Student: The target is a bacterial type II toxin-antitoxin system MqsA family antitoxin.

Target sequence: MKCVVCKGGELAPGKTTVKVQRGETLVIIKDVPADVCQDCGEAYLDSNVAKKIEQQVEEAVARHTEIEILRYAA

Starting antibody Fv: VH: EVQLVESGGGLVQPGGSLRLSCAASGFTISEYRMNWVRQAPGKGLEWVGQILDGKKKYTTHYAESVKGRFTISRDDSKNSLYLQMNSLKTEDTAVYYCARGDYSPSGGFEYWGQGTTVTVSS VL: DIVMTQTPLSLSVTPGQPASISCKSSQSVVDYYGITYLNWVLQKPGQSPQRLIYEISIRSSGVPDRFSGSGSGTDFTLKISRVEAEDVGVYYCMQDFSEYTFGQGTKLEIK

In silico complex, binder last:
């Protein structure tokens, strides 16, 4: 599968770090499963992964912290 | 006003080298993918290569006809794009255009320079 | 490489009449989300190329609405509803799905 961002790379299964600023809270989620472009590093998440990311972000925001660094919860 | 101005073209012998420059104004190239496209005399357009921005690791891609001989680089602090051409062949004779890629999924080349002429002849 | 094939390679059109240019890709230029990576470029005599249409049918700023693009899959068409003298030049289709490939060009002339 080709990367549509760089227009020259191939995608392969990998991991990425997602950073989300939600209000006053910055949430960083590591080890997120993604298809990753082998040339430019662009990451592509499927819808199930994106839903879990949103859940983790909402839980982190509810804790009222300034910064949380989490791992992806499979 | 967005402008792209190519320079450095000239006459060179086969096997020689030449370096082209493209000076950008009216925008900051650091946020864009940049391209070289060429047109041989009386012929159509041929993509030469691209260089992506720093968020995409300055990734480069080249047309097969120039791979291994041409190198694209950029200097974002000087708002400039470069094409180093080595081992030149007569078939490299063309007008060389600098072009800016759009950030839309299929934006093509929104802005083009005026071109600089490279002639490879003995 | 994705090969882009244009027909015709030359057109001679009476002013005020329509023109149509075909472009075929050797493989699909459509991504998973249904976005099609097909552009049209115009090079007027003595000028640099300029983007005319991108993503099949979206006109660049300043392009008159007599220009329209259509197509799907591998078959694409540029239409000019009423050709004017300022429309002379060479028209290229271009794919930007997998790197960048231009068609051979179609020269439009006024007869």

Tutor: Every structure and binding outcome here comes from computation rather than experiment.

Student: The first mutant is H:T59L, numbering sequentially along each chain, with H: for heavy, L: for light and no prefix for the target. H:Thr59 in CDR-H2 rests against Asp39 and hydrogen-bonds to its backbone. Will the target be bound less tightly?

Tutor: No, about as tightly, by prediction. Leucine touches Asp39 and Cys40, perhaps offsetting the lost hydrogen bond. The swap is not kept.

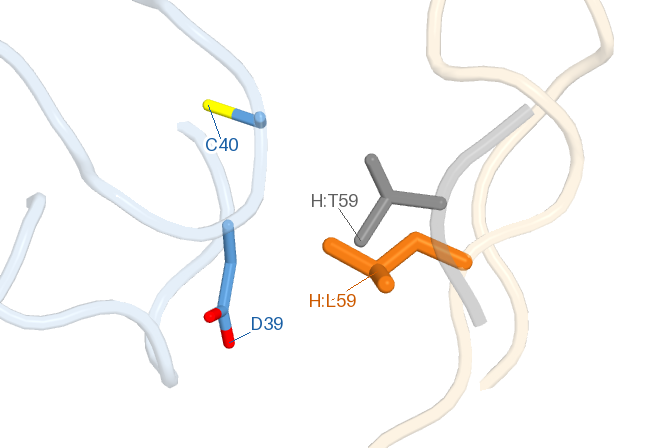
H:T59L beside Asp39 and Cys40, with the old side chain gray, the new one orange and target residues blue. Dashes in these pictures mark polar contacts in a single prediction; some don't hold up in repeat predictions, and the text doesn't count them.

Student: H:Pro105 in CDR-H3 and L:Asp96 in CDR-L3 both hydrogen-bond to Lys7 through their backbones, and the aspartate also packs against it. Does H:P105E with L:D96Q damage binding?

Tutor: It does; predicted binding suffers badly, and no reliable pose emerges. The fit around Lys7 is probably disturbed, though neither swap can be blamed alone.

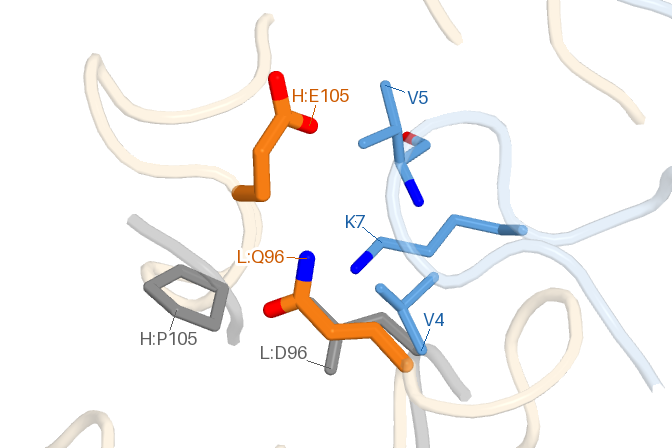
H:P105E and L:D96Q with Val4, Val5 and Lys7.

Student: In what direction, if any, would H:P105L with L:D96K, at those same Lys7 partners, move binding?

Tutor: Sharply downward in the prediction, with no trustworthy placement. A lysine near Lys7 may be repelled, and losing proline may loosen the loop, but the effects are not separated.

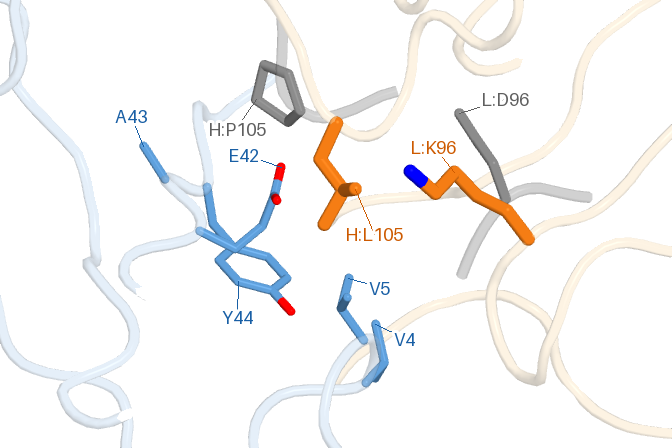
H:P105L and L:D96K with Val4, Val5, Glu42 and Tyr44, the old binder overlaid on the new pose.

Student: H:Lys57 in CDR-H2 lies against Cys40, while L:Asp31 in CDR-L1 grazes Val4. Is the mutant with H:K57Y and L:D31M going to bind worse?

Tutor: Yes, it is predicted to be far worse. The pose is too uncertain to show why, or which swap matters.

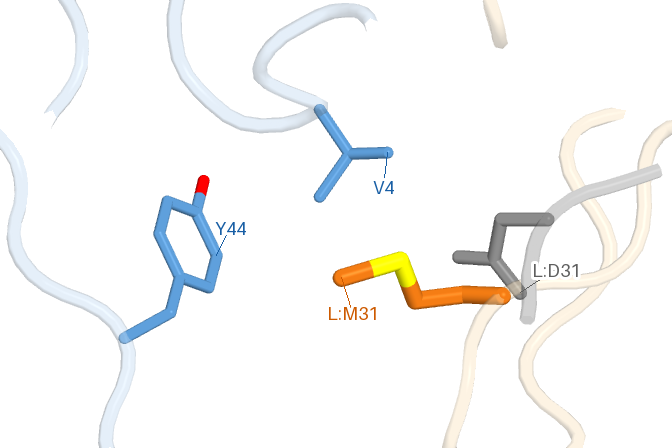
L:D31M with Val4 and Tyr44.

Student: L:Ser98 in CDR-L3 only brushes Lys2 and Lys7. Will the target be held less tightly after L:S98N?

Tutor: No, the modelled grip is about equal. Asparagine reaches Lys2, but that contact seems to add little.

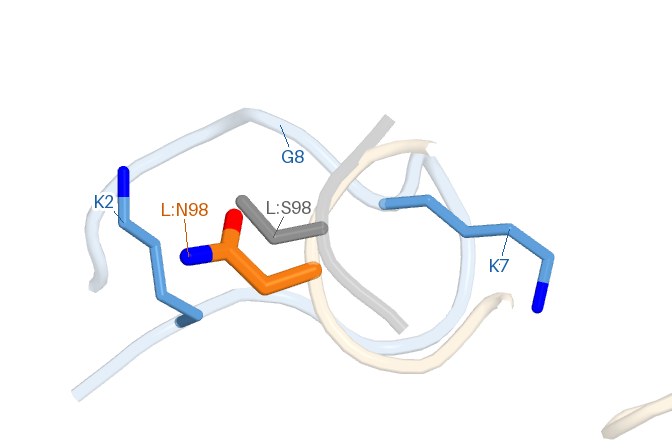
L:S98N with Lys2, Lys7 and Gly8.

Student: Assess whether L:S98K, at that same serine, damages binding.

Tutor: It doesn't; computed binding is stable. The new lysine meets Lys2, and H:Thr59 picks up Cys40. Tolerating a positive charge near target lysines suggests an exposed position.

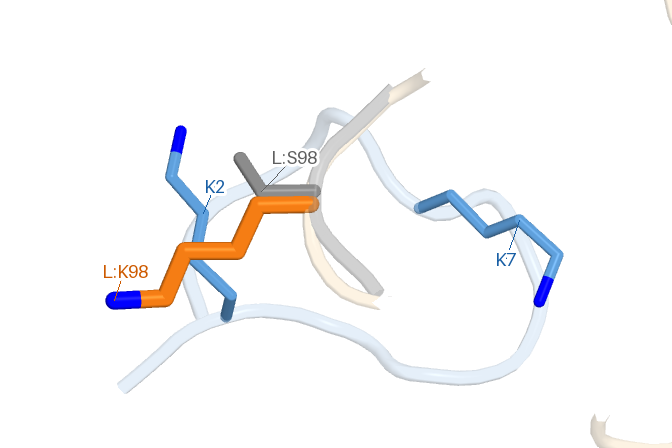
L:S98K with Lys2 and Lys7.

Student: Next door, L:Phe97 makes glancing contact with Val4 and Lys7. Which way, if any, would L:F97E move binding?

Tutor: Downward, the prediction says, and the pose becomes uncertain. The ring may support the loop or shelter Val4 in a way charged glutamate cannot.

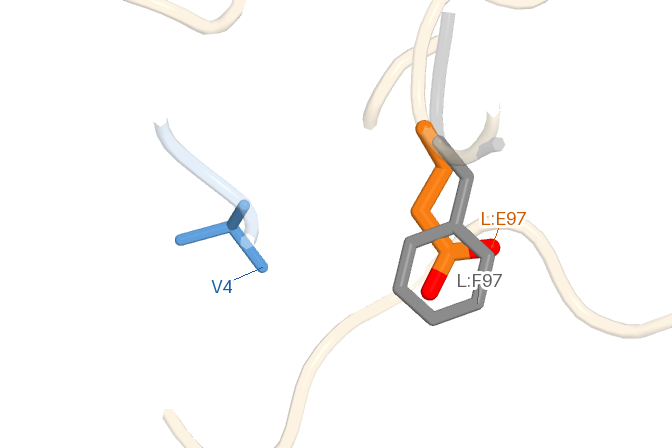
L:F97E with Val4.

Student: L:D96I changes only the aspartate that holds Lys7. Is this mutant going to bind worse?

Tutor: Yes, worse, as modelled. The binder sits differently, and isoleucine finds no consistent target contact. The original hydrogen bond uses the binder's backbone, so aspartate's side chain may contribute loop shape or a favorable charge near Lys7.

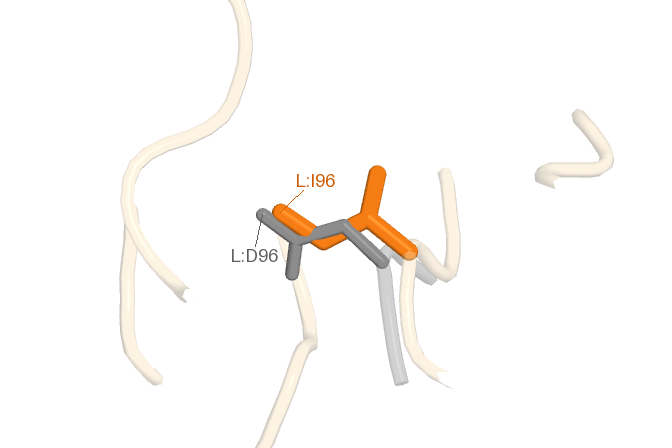
L:D96I, the old binder overlaid on the new pose, with no target residue near enough to draw.

Student: H:Leu52 in CDR-H2 sits against Cys6. Will the target be bound less tightly after H:L52N?

Tutor: Yes, less tightly by prediction, with no dependable pose. Polar asparagine is probably a poor substitute for a greasy side chain against cysteine.

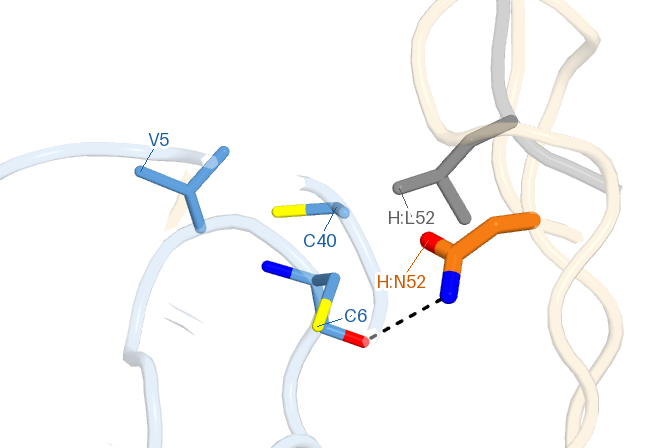
H:L52N with Val5, Cys6 and Cys40.

Student: The starting sequence is still the best design so far. Does H:K57R, at the lysine touching Cys40, damage binding?

Tutor: It doesn't; predicted binding improves, and the swap is kept. Arginine also touches Cys40, so the contacts don't explain the gain, though its broad, flat tip may fit better.

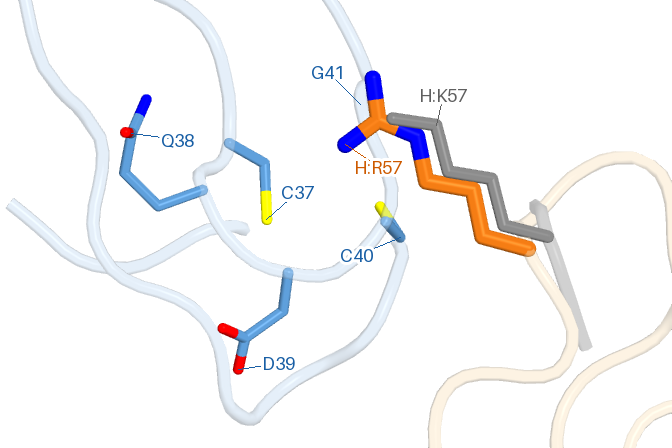
H:K57R with the target stretch from Cys37 to Gly41.

Student: L:Tyr32 in CDR-L1 has no consistent contact with the target. In what direction, if any, would adding L:Y32R move binding?

Tutor: Upward, as computed, so it too carries forward. Arginine packs against Asp35 and Tyr44 and forms salt bridges with Asp35 and Asp46. Reaching this acidic patch with a long, positive side chain is the likely benefit, although several heavy-chain contacts also rearrange.

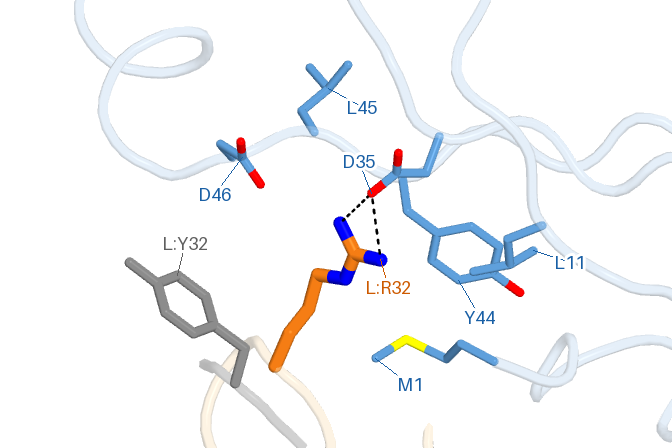
L:Y32R with Asp35, Tyr44, Asp46 and their neighbors, the old binder overlaid on the new pose.

Student: In that design, L:Tyr37 of CDR-L1 just skims Val4. Is the L:Y37F mutant going to bind worse?

Tutor: Yes, it is expected to, and the swap is dropped. Phenylalanine packs against Val4, while H:Gln50 loses a hydrogen bond to the Val5 backbone and H:His61 gains one to Asp39, among other shifts. These mixed changes offer no clear cause.

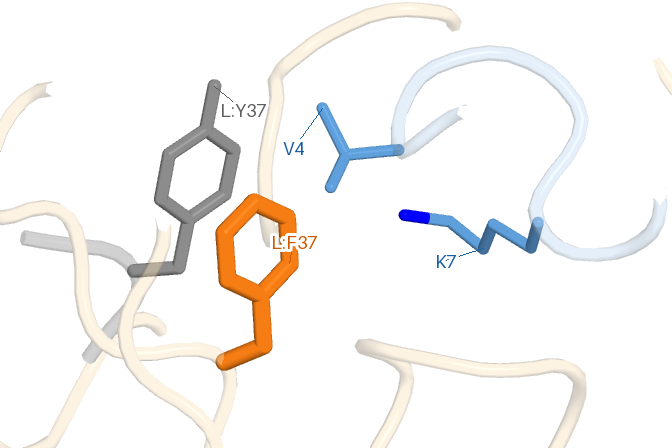
L:Y37F with Val4 and Lys7.

Student: In CDR-H2, H:Leu52 now touches Cys6 and Cys40, while H:Lys56 touches Cys40 and forms a salt bridge with Glu42. Will the target be bound less tightly after H:L52M with H:K56H?

Tutor: No, more tightly in the prediction, making this the best design so far. Methionine covers Val5 and Cys6, while histidine lies against Val5 and Cys40 and hydrogen-bonds to Glu42. H:His61 regains its Asp39 hydrogen bond, though H:Arg33 and H:Gln50 lose theirs to the Val5 backbone. Snugger packing around Val5 may explain the gain, which belongs to the pair.

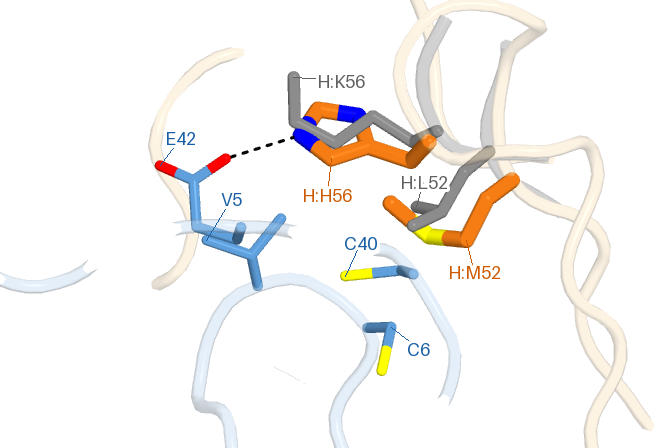
H:L52M and H:K56H with Val5, Cys6, Cys40 and Glu42.

Student: On this background L:Tyr37 rests against Val4. Assess whether L:Y37F damages binding here.

Tutor: It doesn't; modelled binding holds steady, and tyrosine stays. Phenylalanine keeps the Val4 contact. The cost of removing the hydroxyl apparently depends on the surrounding interface.

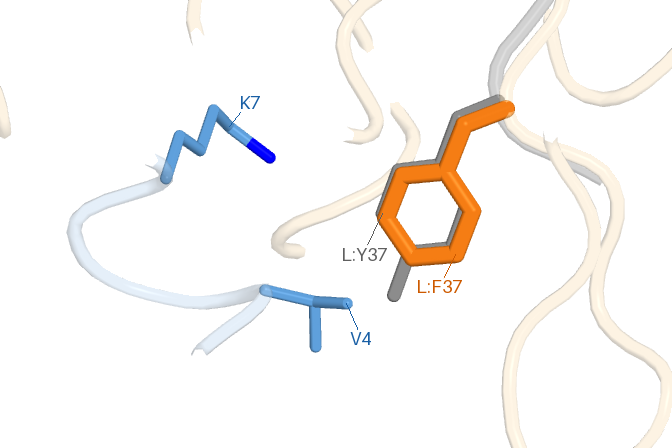
L:Y37F beside Val4 and Lys7.

Student: H:Thr59 now touches Asp39 and Cys40, still hydrogen-bonding to the Asp39 backbone. Which way, if any, would H:T59S move binding?

Tutor: Neither way; the prediction stays about level, and threonine is retained. Serine keeps only the Cys40 contact. As with leucine, the hydrogen bond looks dispensable.

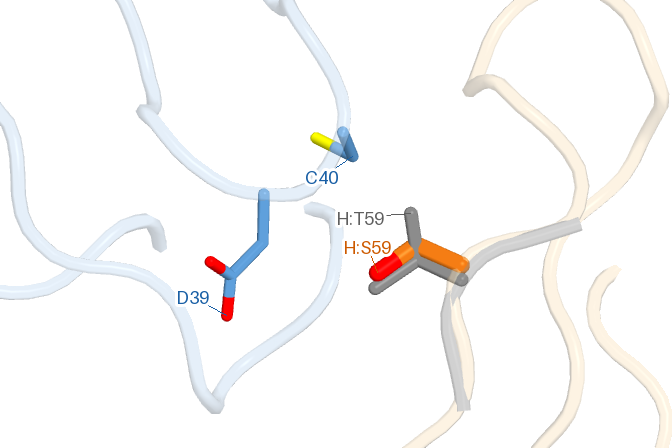
H:T59S with Asp39 and Cys40.

Student: L:Ser98 still scarcely reaches Lys2 and Lys7. Is the L:S98W mutant going to bind worse?

Tutor: No, about equally, as computed, so serine remains. Tryptophan spreads over Lys2, Lys7, Gly8 and Gly9, and H:His61 gains a hydrogen bond to the Gly8 backbone. Covering this seemingly exposed surface may bring little reward.

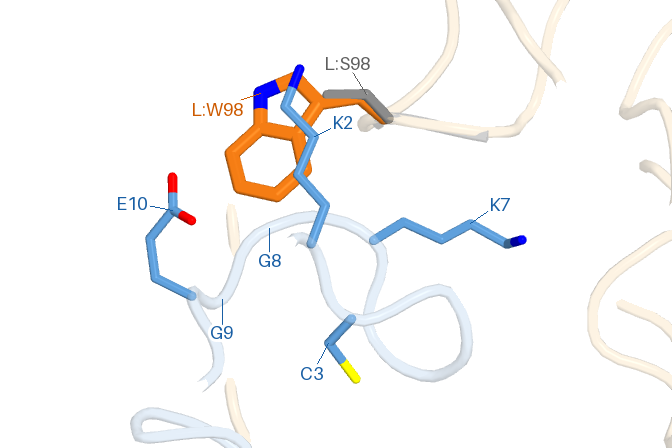
L:S98W with Lys2, Lys7, Gly8, Gly9 and their neighbors.

Student: H:Gln50 in CDR-H2 hydrogen-bonds to the Cys6 backbone. Will the target be held less tightly after H:Q50W?

Tutor: Yes, far less tightly by prediction, with no credible pose. The bulky ring probably sacrifices that bond and crowds the target loop.

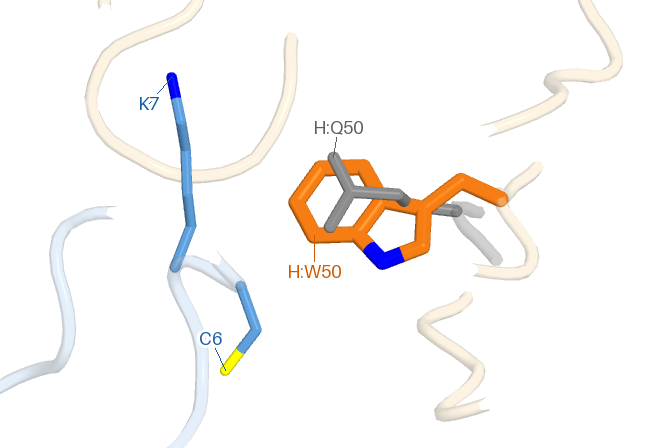
H:Q50W with Cys6 and Lys7.

Student: Which design comes out best overall?

Tutor: The one carrying H:L52M, H:K56H, H:K57R and L:Y32R. It is predicted to bind far better than the start, with moderate confidence in the modelled interface.

Its sequence: VH: EVQLVESGGGLVQPGGSLRLSCAASGFTISEYRMNWVRQAPGKGLEWVGQIMDGKHRYTTHYAESVKGRFTISRDDSKNSLYLQMNSLKTEDTAVYYCARGDYSPSGGFEYWGQGTTVTVSS VL: DIVMTQTPLSLSVTPGQPASISCKSSQSVVDRYGITYLNWVLQKPGQSPQRLIYEISIRSSGVPDRFSGSGSGTDFTLKISRVEAEDVGVYYCMQDFSEYTFGQGTKLEIK

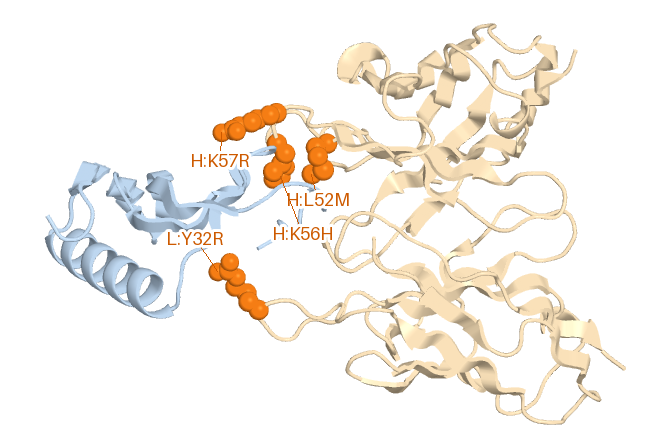
The whole final complex, target pale blue and binder pale orange, with side chains that differ from the start as orange spheres.

Student: What does this target want from a binder?

Tutor: The predictions favor preserving the cradle around Lys7, formed by H:Pro105, L:Asp96, L:Glu99 and L:Tyr100, with aromatic L:Tyr37 and L:Phe97 against Val4.

Across Val5, Cys6, Asp39 and Cys40, they favor a slender hydrogen-bonding side chain at H:50, hydrophobic methionine at H:52 paired with histidine at H:56, and arginine at H:57, while framework H:His61 bonds to Asp39. They also favor arginine at L:32, whose salt bridge to Asp35 persists in the final design.

H:59 and L:98 tolerate the swaps tried without predicted gain, even when contacts are added. The predictions argue against bulk at H:50, a small polar residue at H:52, an acid at L:97 and replacing L:Asp96.